The target was a bacterial DUF1330 domain-containing protein.

Target sequence: MSAFVIFDVDIHNPERYQDFIREVKPAIESAGARYLARGGPHKVHEGDWSPRRIVLIEFPSVQAWESFYNGPVYQGLKAVRDECSSARLVCVDGLAQ

Starting antibody Fv, numbered sequentially along each chain: VH: QITLKESGPTLVKPTQTLTLTCTFSGFLFTSSRIQLSWIRQPPGKALEWLASILWDDLKFNNPSLKSRLTVTKDTSKNQVVLTMTNMDPVDTATYYCARTEEDERGIEVTGIWGQGTLVTVSS VL: DIQMTQSPSSLSTSVGDRVTITCRASQDISSALAWYQQKPGKAPKLLIYAASNLYSGVASRFSGSGSGTDFTFTISSLQPEDVATYFCQQGRRSPDTFGQGTKLEIK

The predicted pose of the binder on its target:
Amino acid sequence: MSAFVIFDVDIHNPERYQDFIREVKPAIESAGARYLARGGPHKVHEGDWSPRRIVLIEFPSVQAWESFYNGPVYQGLKAVRDECSSARLVCVDGLAQ
Amino acid sequence: QITLKESGPTLVKPTQTLTLTCTFSGFLFTSSRIQLSWIRQPPGKALEWLASILWDDLKFNNPSLKSRLTVTKDTSKNQVVLTMTNMDPVDTATYYCARTEEDERGIEVTGIWGQGTLVTVSS
Amino acid sequence: DIQMTQSPSSLSTSVGDRVTITCRASQDISSALAWYQQKPGKAPKLLIYAASNLYSGVASRFSGSGSGTDFTFTISSLQPEDVATYFCQQGRRSPDTFGQGTKLEIK
């Protein structure tokens, strides 16, 4: 089943973040995933939270996401993202279709 | 047919603020795979990247000019606007708008450029 | 900022000749390099992106190779319409930076 990864990213250094997104886009695509939302407008309807930039990615499975997340390519890219942003992310197992 | 067209003043005086508009057609600036950039070329010199803007309003500015640049978009008018403050004769250049898209692998491709507009800064 | 150094600065050669232009980055840029053609008074035209990928609609006589810091652009058989200035651009590390250009002429 598909898995869905939700990022909430607060960007501190946009130019360094540019370096991250340029490299992570091809890496995500080559892992068989696809972007469903990339920083589009959002509205908080309930709750005391303030998301910044929301990214939603579909992976073929939770296993595919975990292999990517724990792999050397993404961990190197995560080091760049950590230099220039603060992120919260979660992976959710999708429903059977 | 995708097109980009730069417009604005061709002559400004030192210290004035330059405002340039890139008007685009043939695509919607709502795709997360597209960004627009401003790039300039002083006569006889190398191109210099100034600023880029993504559809979701994420912006990147050349740090050497960061305090002078503002880029905004108006998707209802199919426009991206560059504002550059405190113009100086060294800023005389042809200013280009360019469109970057991602290929099927997610790699950036800057394949569409406007024809450029020459801006001269002199008293 | 990453500096891009092109060689040679100008080149004069004959129709049908093989043309080679090089570009060197001051730091490793992996394959994040593009090649452009620019004719006088015109906007740049993309030829090659990601070091070696031919952009759609570009003639197959143009090619690129390299990775890291050293990159090569080649015209396999020079045509009269190839008279232009050619330059590289890196997109690995913001800000994007461009080479100074190589002016290509026909003898």

All structures and binding effects here are model predictions, and experiments might show otherwise.

In step 1, the binder with heavy-chain D56W/light-chain R93W was predicted to bind less avidly than the starting design. The tryptophans lay against target G39/G40 and D19, respectively, but could not replace the salt bridges to target R53 and D19. Aromatic bulk seemed a poor trade for charge pairing. The start remained the parent sequence, the best design so far and the basis for the next step.

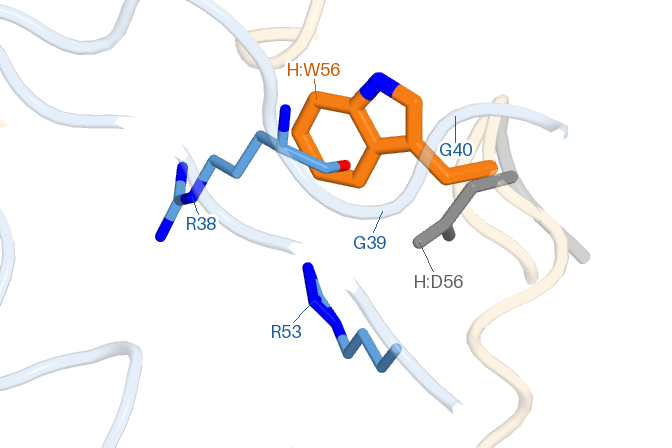
Heavy-chain D56W near target R38, G39, G40 and R53, with the old side chain gray, the new one orange and target residues blue. The close-ups each come from a single predicted structure, whose polar contacts are dashed; the text counts only contacts that most of the models share.

Following heavy-chain L54D/D56K in step 2, the complex showed severely impaired binding in the prediction. No reliable pose emerged. Heavy-chain L54 had only grazed target I21 and R53, whereas heavy-chain D56 had paired with that arginine, so lysine plausibly turned attraction into repulsion.

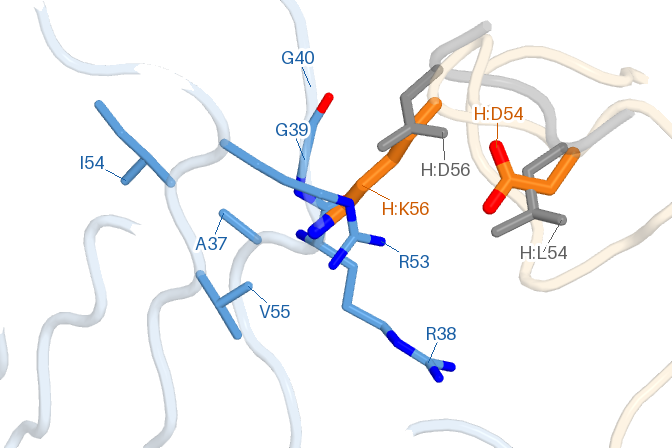
Heavy-chain L54D/D56K overlaid on the parent pose, near target R38, G39 and R53.

Step 3, heavy-chain S32W/L54K: predicted binding deteriorated sharply versus the parent sequence. The serine had rested against target R38, but tryptophan met target K25 instead, and the new lysine found no steady partner. The salt bridge from heavy-chain R33 to target E29 also vanished, along with packing on target I11 and R16, suggesting a wider disturbance.

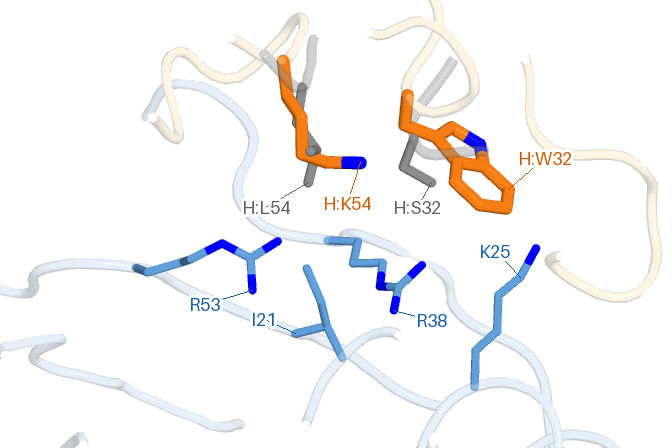
Heavy-chain S32W/L54K with target I21, K25, R38 and R53.

In step 4, heavy-chain R105P/light-chain R93L within the binding loops disfavored modelled binding. Proline settled against target P26, which the arginine had only brushed. Leucine touched target D19 but gave up the salt bridge to it, and heavy-chain R33 again lost target E29. The new packing apparently did not repay the lost ion pairs.

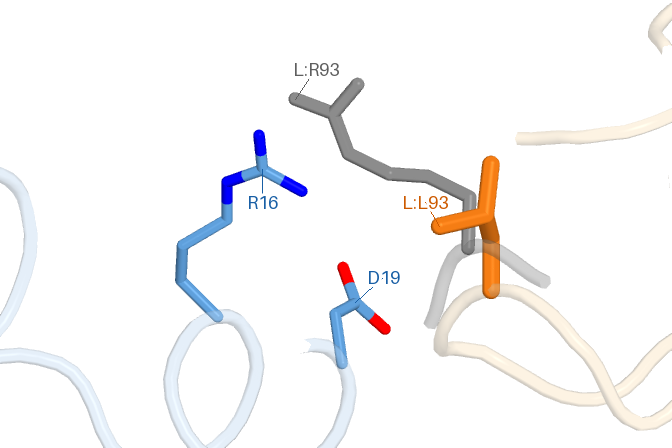
Light-chain R93L beside target R16 and D19.

In step 5, the binder with light-chain S94H was expected to bind far less avidly than the parent sequence. This CDR-L3 serine had packed against target E15, hydrogen-bonded to target Q18 and made a backbone hydrogen bond to target D19. The variant could not be placed confidently, perhaps because an imidazole ring was too large for this close polar fit.

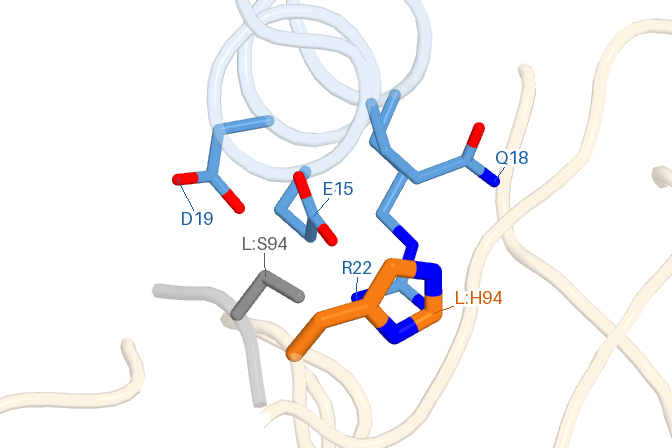
Light-chain S94H among target E15, Q18, D19 and R22.

After heavy-chain R105E/light-chain D96G in step 6, computed binding was greatly impaired, and the pose was uncertain. The arginine had been peripheral, but the aspartate had formed a salt bridge with target R22. Losing that carboxylate was a plausible cause, though neither substitution was tested alone.

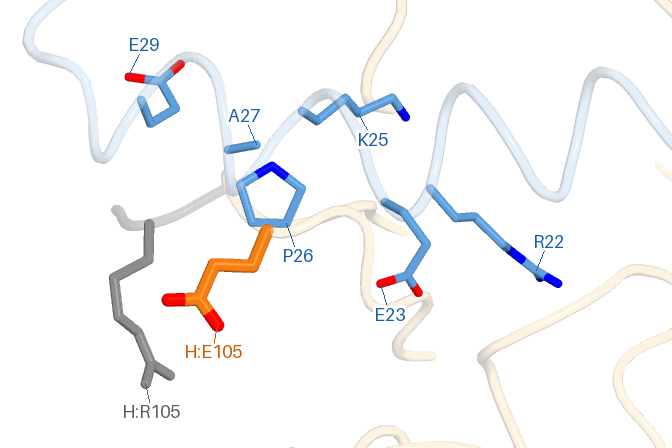
Heavy-chain R105E superimposed on the parent pose, near target K25, P26 and E29.

Step 7, heavy-chain R105I/light-chain S94H: predicted binding fell far below that of the parent sequence. Again there was no dependable pose. Histidine alone had been enough for such a drop, and isoleucine at the marginal position near target P26 offered no rescue.

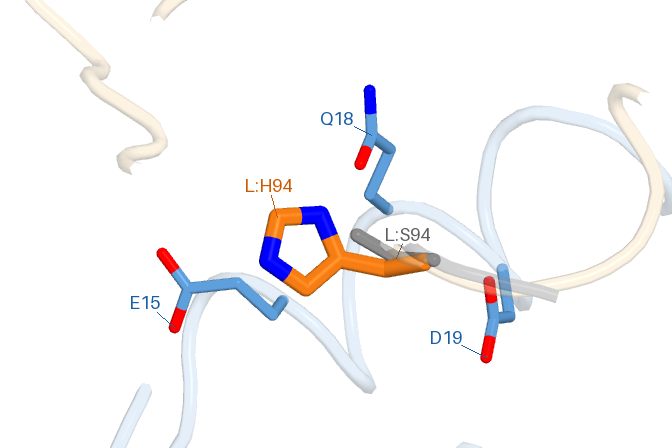
Light-chain S94H laid onto the parent pose, beside target E15, Q18 and D19.

Heavy-chain L54E/I107E in step 8 strongly disfavored predicted binding. Both hydrophobic residues had touched the target only lightly, and neither glutamate gained a salt bridge. Heavy-chain S32 and E102 lost their hold on target R38, and heavy-chain L58 left target R53. The replaced residues may have supported the shape of their loops.

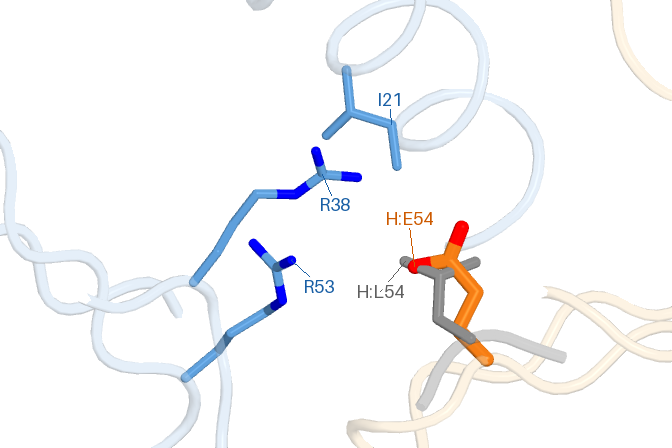
Heavy-chain L54E with target I21, R38 and R53.

With heavy-chain D56K alone in step 9, the binder was predicted to bind much less avidly than the parent sequence. Its placement was unresolved, but this single charge reversal in CDR-H2 sufficed for a large loss, supporting the inference that target R53 needed an acidic partner.

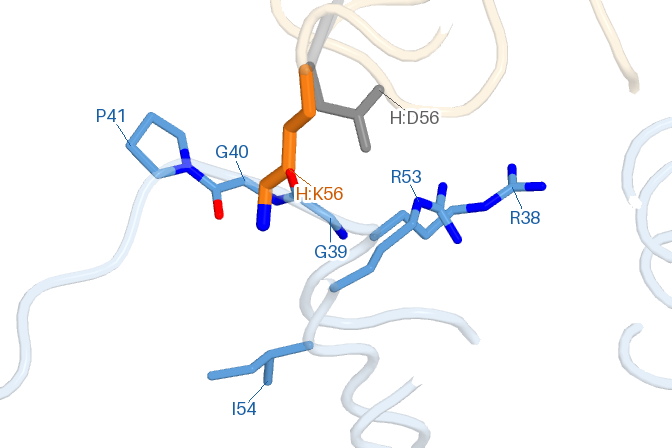
Heavy-chain D56K overlaid on the parent pose, near target G39, G40 and R53.

Following heavy-chain N61F/E102D in step 10, the modelled complex showed improved binding. Phenylalanine preserved the backbone hydrogen bond to target E15, and the shorter aspartate retained both the packing on target K25 and the salt bridges to target K25 and R38. These unchanged contacts did not explain the gain. Both substitutions entered the parent sequence.

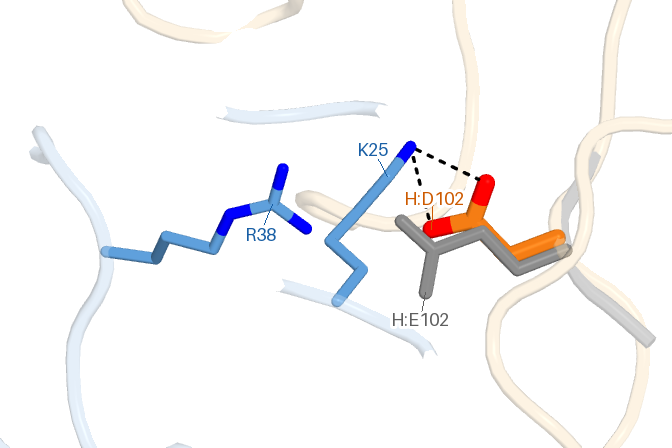
Heavy-chain E102D with target K25 and R38.

Step 11, heavy-chain F60L/light-chain S94P: computed binding deteriorated greatly versus the new parent sequence, leaving no trustworthy pose. The phenylalanine had covered target P14, E15, Q18 and I21. Leucine offered less surface for that helix, while proline lacked both the hydroxyl and the backbone NH of serine. Either loss could have mattered.

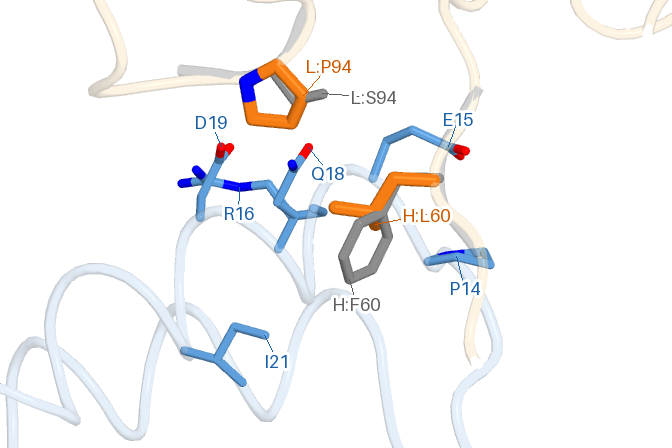
Heavy-chain F60L/light-chain S94P on the parent pose, with target P14, E15, Q18, D19 and I21.

In step 12, light-chain G91A within CDR-L3 favored predicted binding. Glycine had made a backbone hydrogen bond to target R22, which alanine only skimmed, and heavy-chain D102 lost its salt bridge to target R38. The contacts did not account for the improvement, although alanine may have made the loop less flexible. The substitution was carried forward.

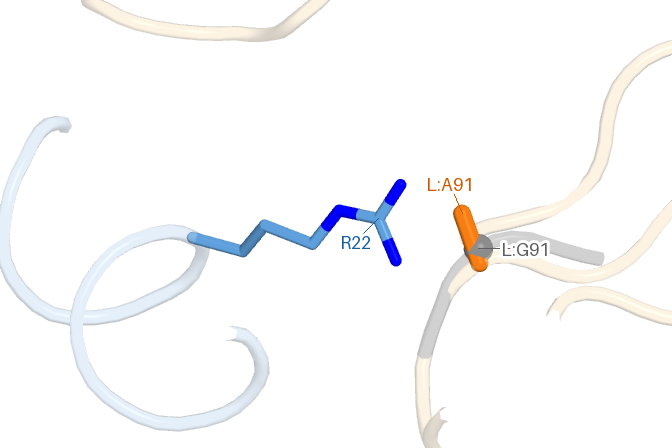
Light-chain G91A beside target R22.

In step 13, the binder with light-chain R93D/S94R was expected to bind far less avidly than the parent sequence. No pose was convincing. The original arginine had paired with target D19 despite lying near the like-charged target R16. Aspartate may have repelled that acidic partner, while the new arginine probably crowded the serine's site.

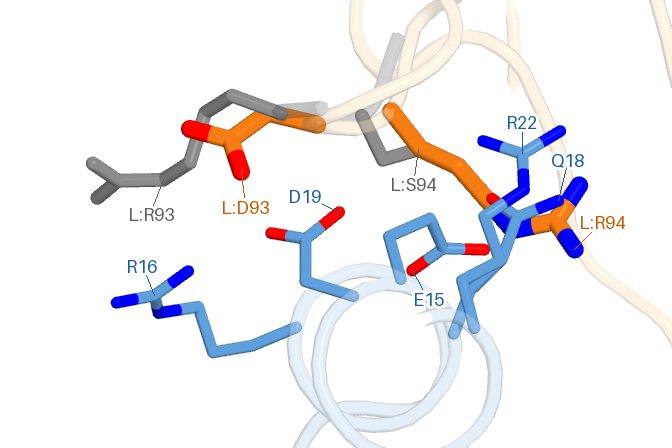
Light-chain R93D/S94R superimposed on the parent pose, near target E15, R16, Q18 and D19.

After heavy-chain E104Q/light-chain S94R in step 14, modelled binding was severely impaired, with no settled pose. The glutamate had scarcely reached target E29, so the likelier cause was again replacing the small serine that bonded to target Q18 and D19.

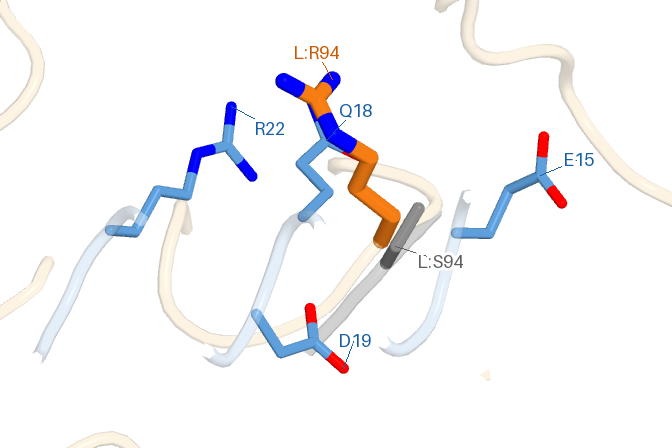
Light-chain S94R laid onto the parent pose, among target E15, Q18, D19 and R22.

Step 15, heavy-chain L58Y/K59F: predicted binding dropped steeply versus the parent sequence. Leucine had nestled against target I11 and Y17, while lysine had only brushed target P14 and E15. Adjacent aromatic rings may have overfilled the site or distorted CDR-H2, but the pose was too uncertain to tell.

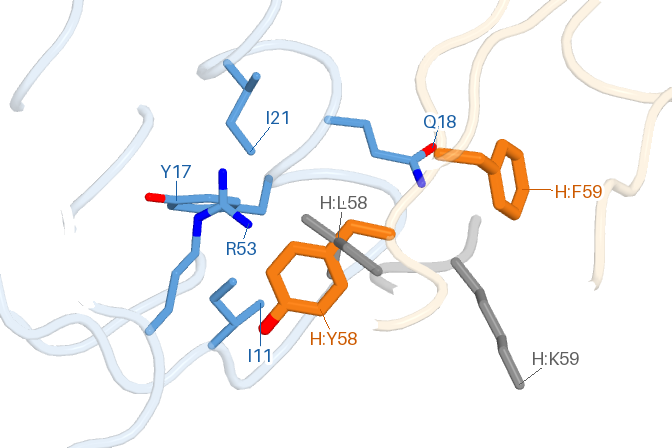
Heavy-chain L58Y/K59F with target I11, Y17, Q18, I21 and R53.

In step 16, heavy-chain R33D/G106K within CDR-H1 and CDR-H3 favored computed binding. The arginine no longer had a steady contact in the parent sequence, whereas aspartate formed a salt bridge with target R38. Lysine lay along target K25, P26 and E29, which glycine had hardly reached. Together these gains apparently outweighed the lost packing of heavy-chain F60 on target I21 and heavy-chain D102 on target K25. Both substitutions were kept.

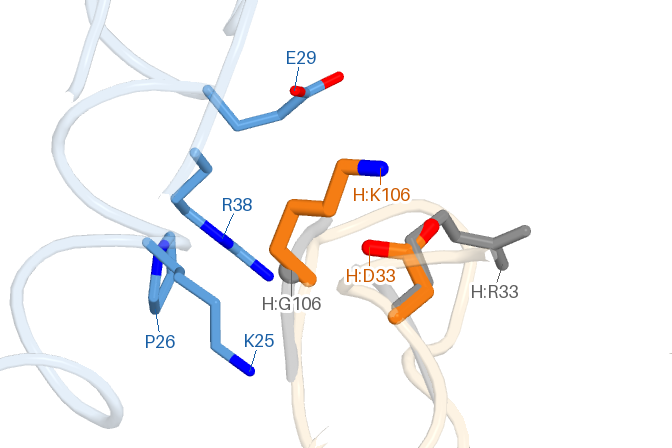
Heavy-chain R33D/G106K with target K25, P26, E29 and R38.

In step 17, the binder with heavy-chain F60Y/K106H was predicted to bind less avidly than the parent sequence. Tyrosine still covered target P14, E15 and Q18, and histidine still met target K25, P26 and E29. Heavy-chain L58 slipped off target R53, but the contacts otherwise gave little explanation.

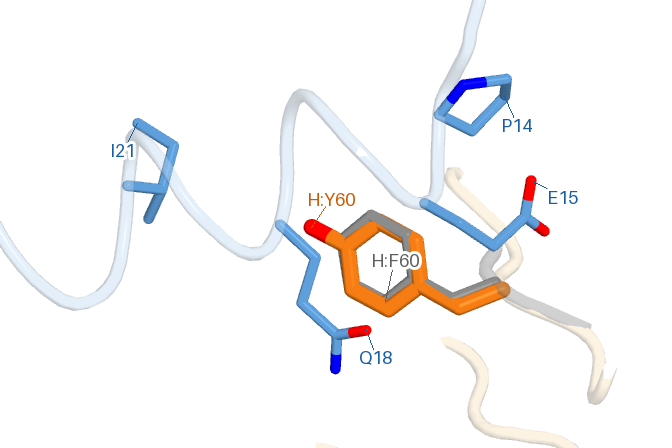
Heavy-chain F60Y against target P14, E15, Q18 and I21.

The best design came from step 16 and carried heavy-chain R33D/N61F/E102D/G106K with light-chain G91A. Its predicted binding was far better than that of the start.

Final sequence: VH: QITLKESGPTLVKPTQTLTLTCTFSGFLFTSSDIQLSWIRQPPGKALEWLASILWDDLKFFNPSLKSRLTVTKDTSKNQVVLTMTNMDPVDTATYYCARTEDDERKIEVTGIWGQGTLVTVSS VL: DIQMTQSPSSLSTSVGDRVTITCRASQDISSALAWYQQKPGKAPKLLIYAASNLYSGVASRFSGSGSGTDFTFTISSLQPEDVATYFCQQARRSPDTFGQGTKLEIK

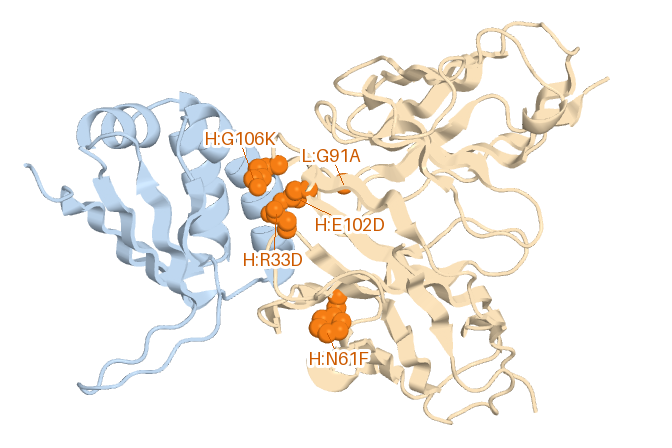
The whole final complex, with the target pale blue, the binder pale orange and side chains differing from the start as orange spheres.

Overall, the predictions favored acidic side chains facing the target's basic residues: heavy-chain D33 at R38, D56 at R53, D102 at K25 and E108 at R22 and K25, plus light-chain D96 at R22. In return, basic heavy-chain K66 and light-chain R92 paired with target E15 and E23. Hydrophobic packing came from CDR-H2, with heavy-chain W55 on target G40 and P41, heavy-chain L58 on target I11 and Y17, and heavy-chain F60 on the target helix around Q18. The long heavy-chain K106 added packing around target P26.

In CDR-L3, the predictions favored small residues at two positions: light-chain A91, whose backbone bond to target R22 was present in the final complex, and the hydrogen-bonding light-chain S94. The clearest things to avoid were bulk at light-chain 94 and positive charge at heavy-chain 56. Charged residues at heavy-chain 54 and replacements of light-chain R93 also fared poorly, though only ever tested alongside another substitution.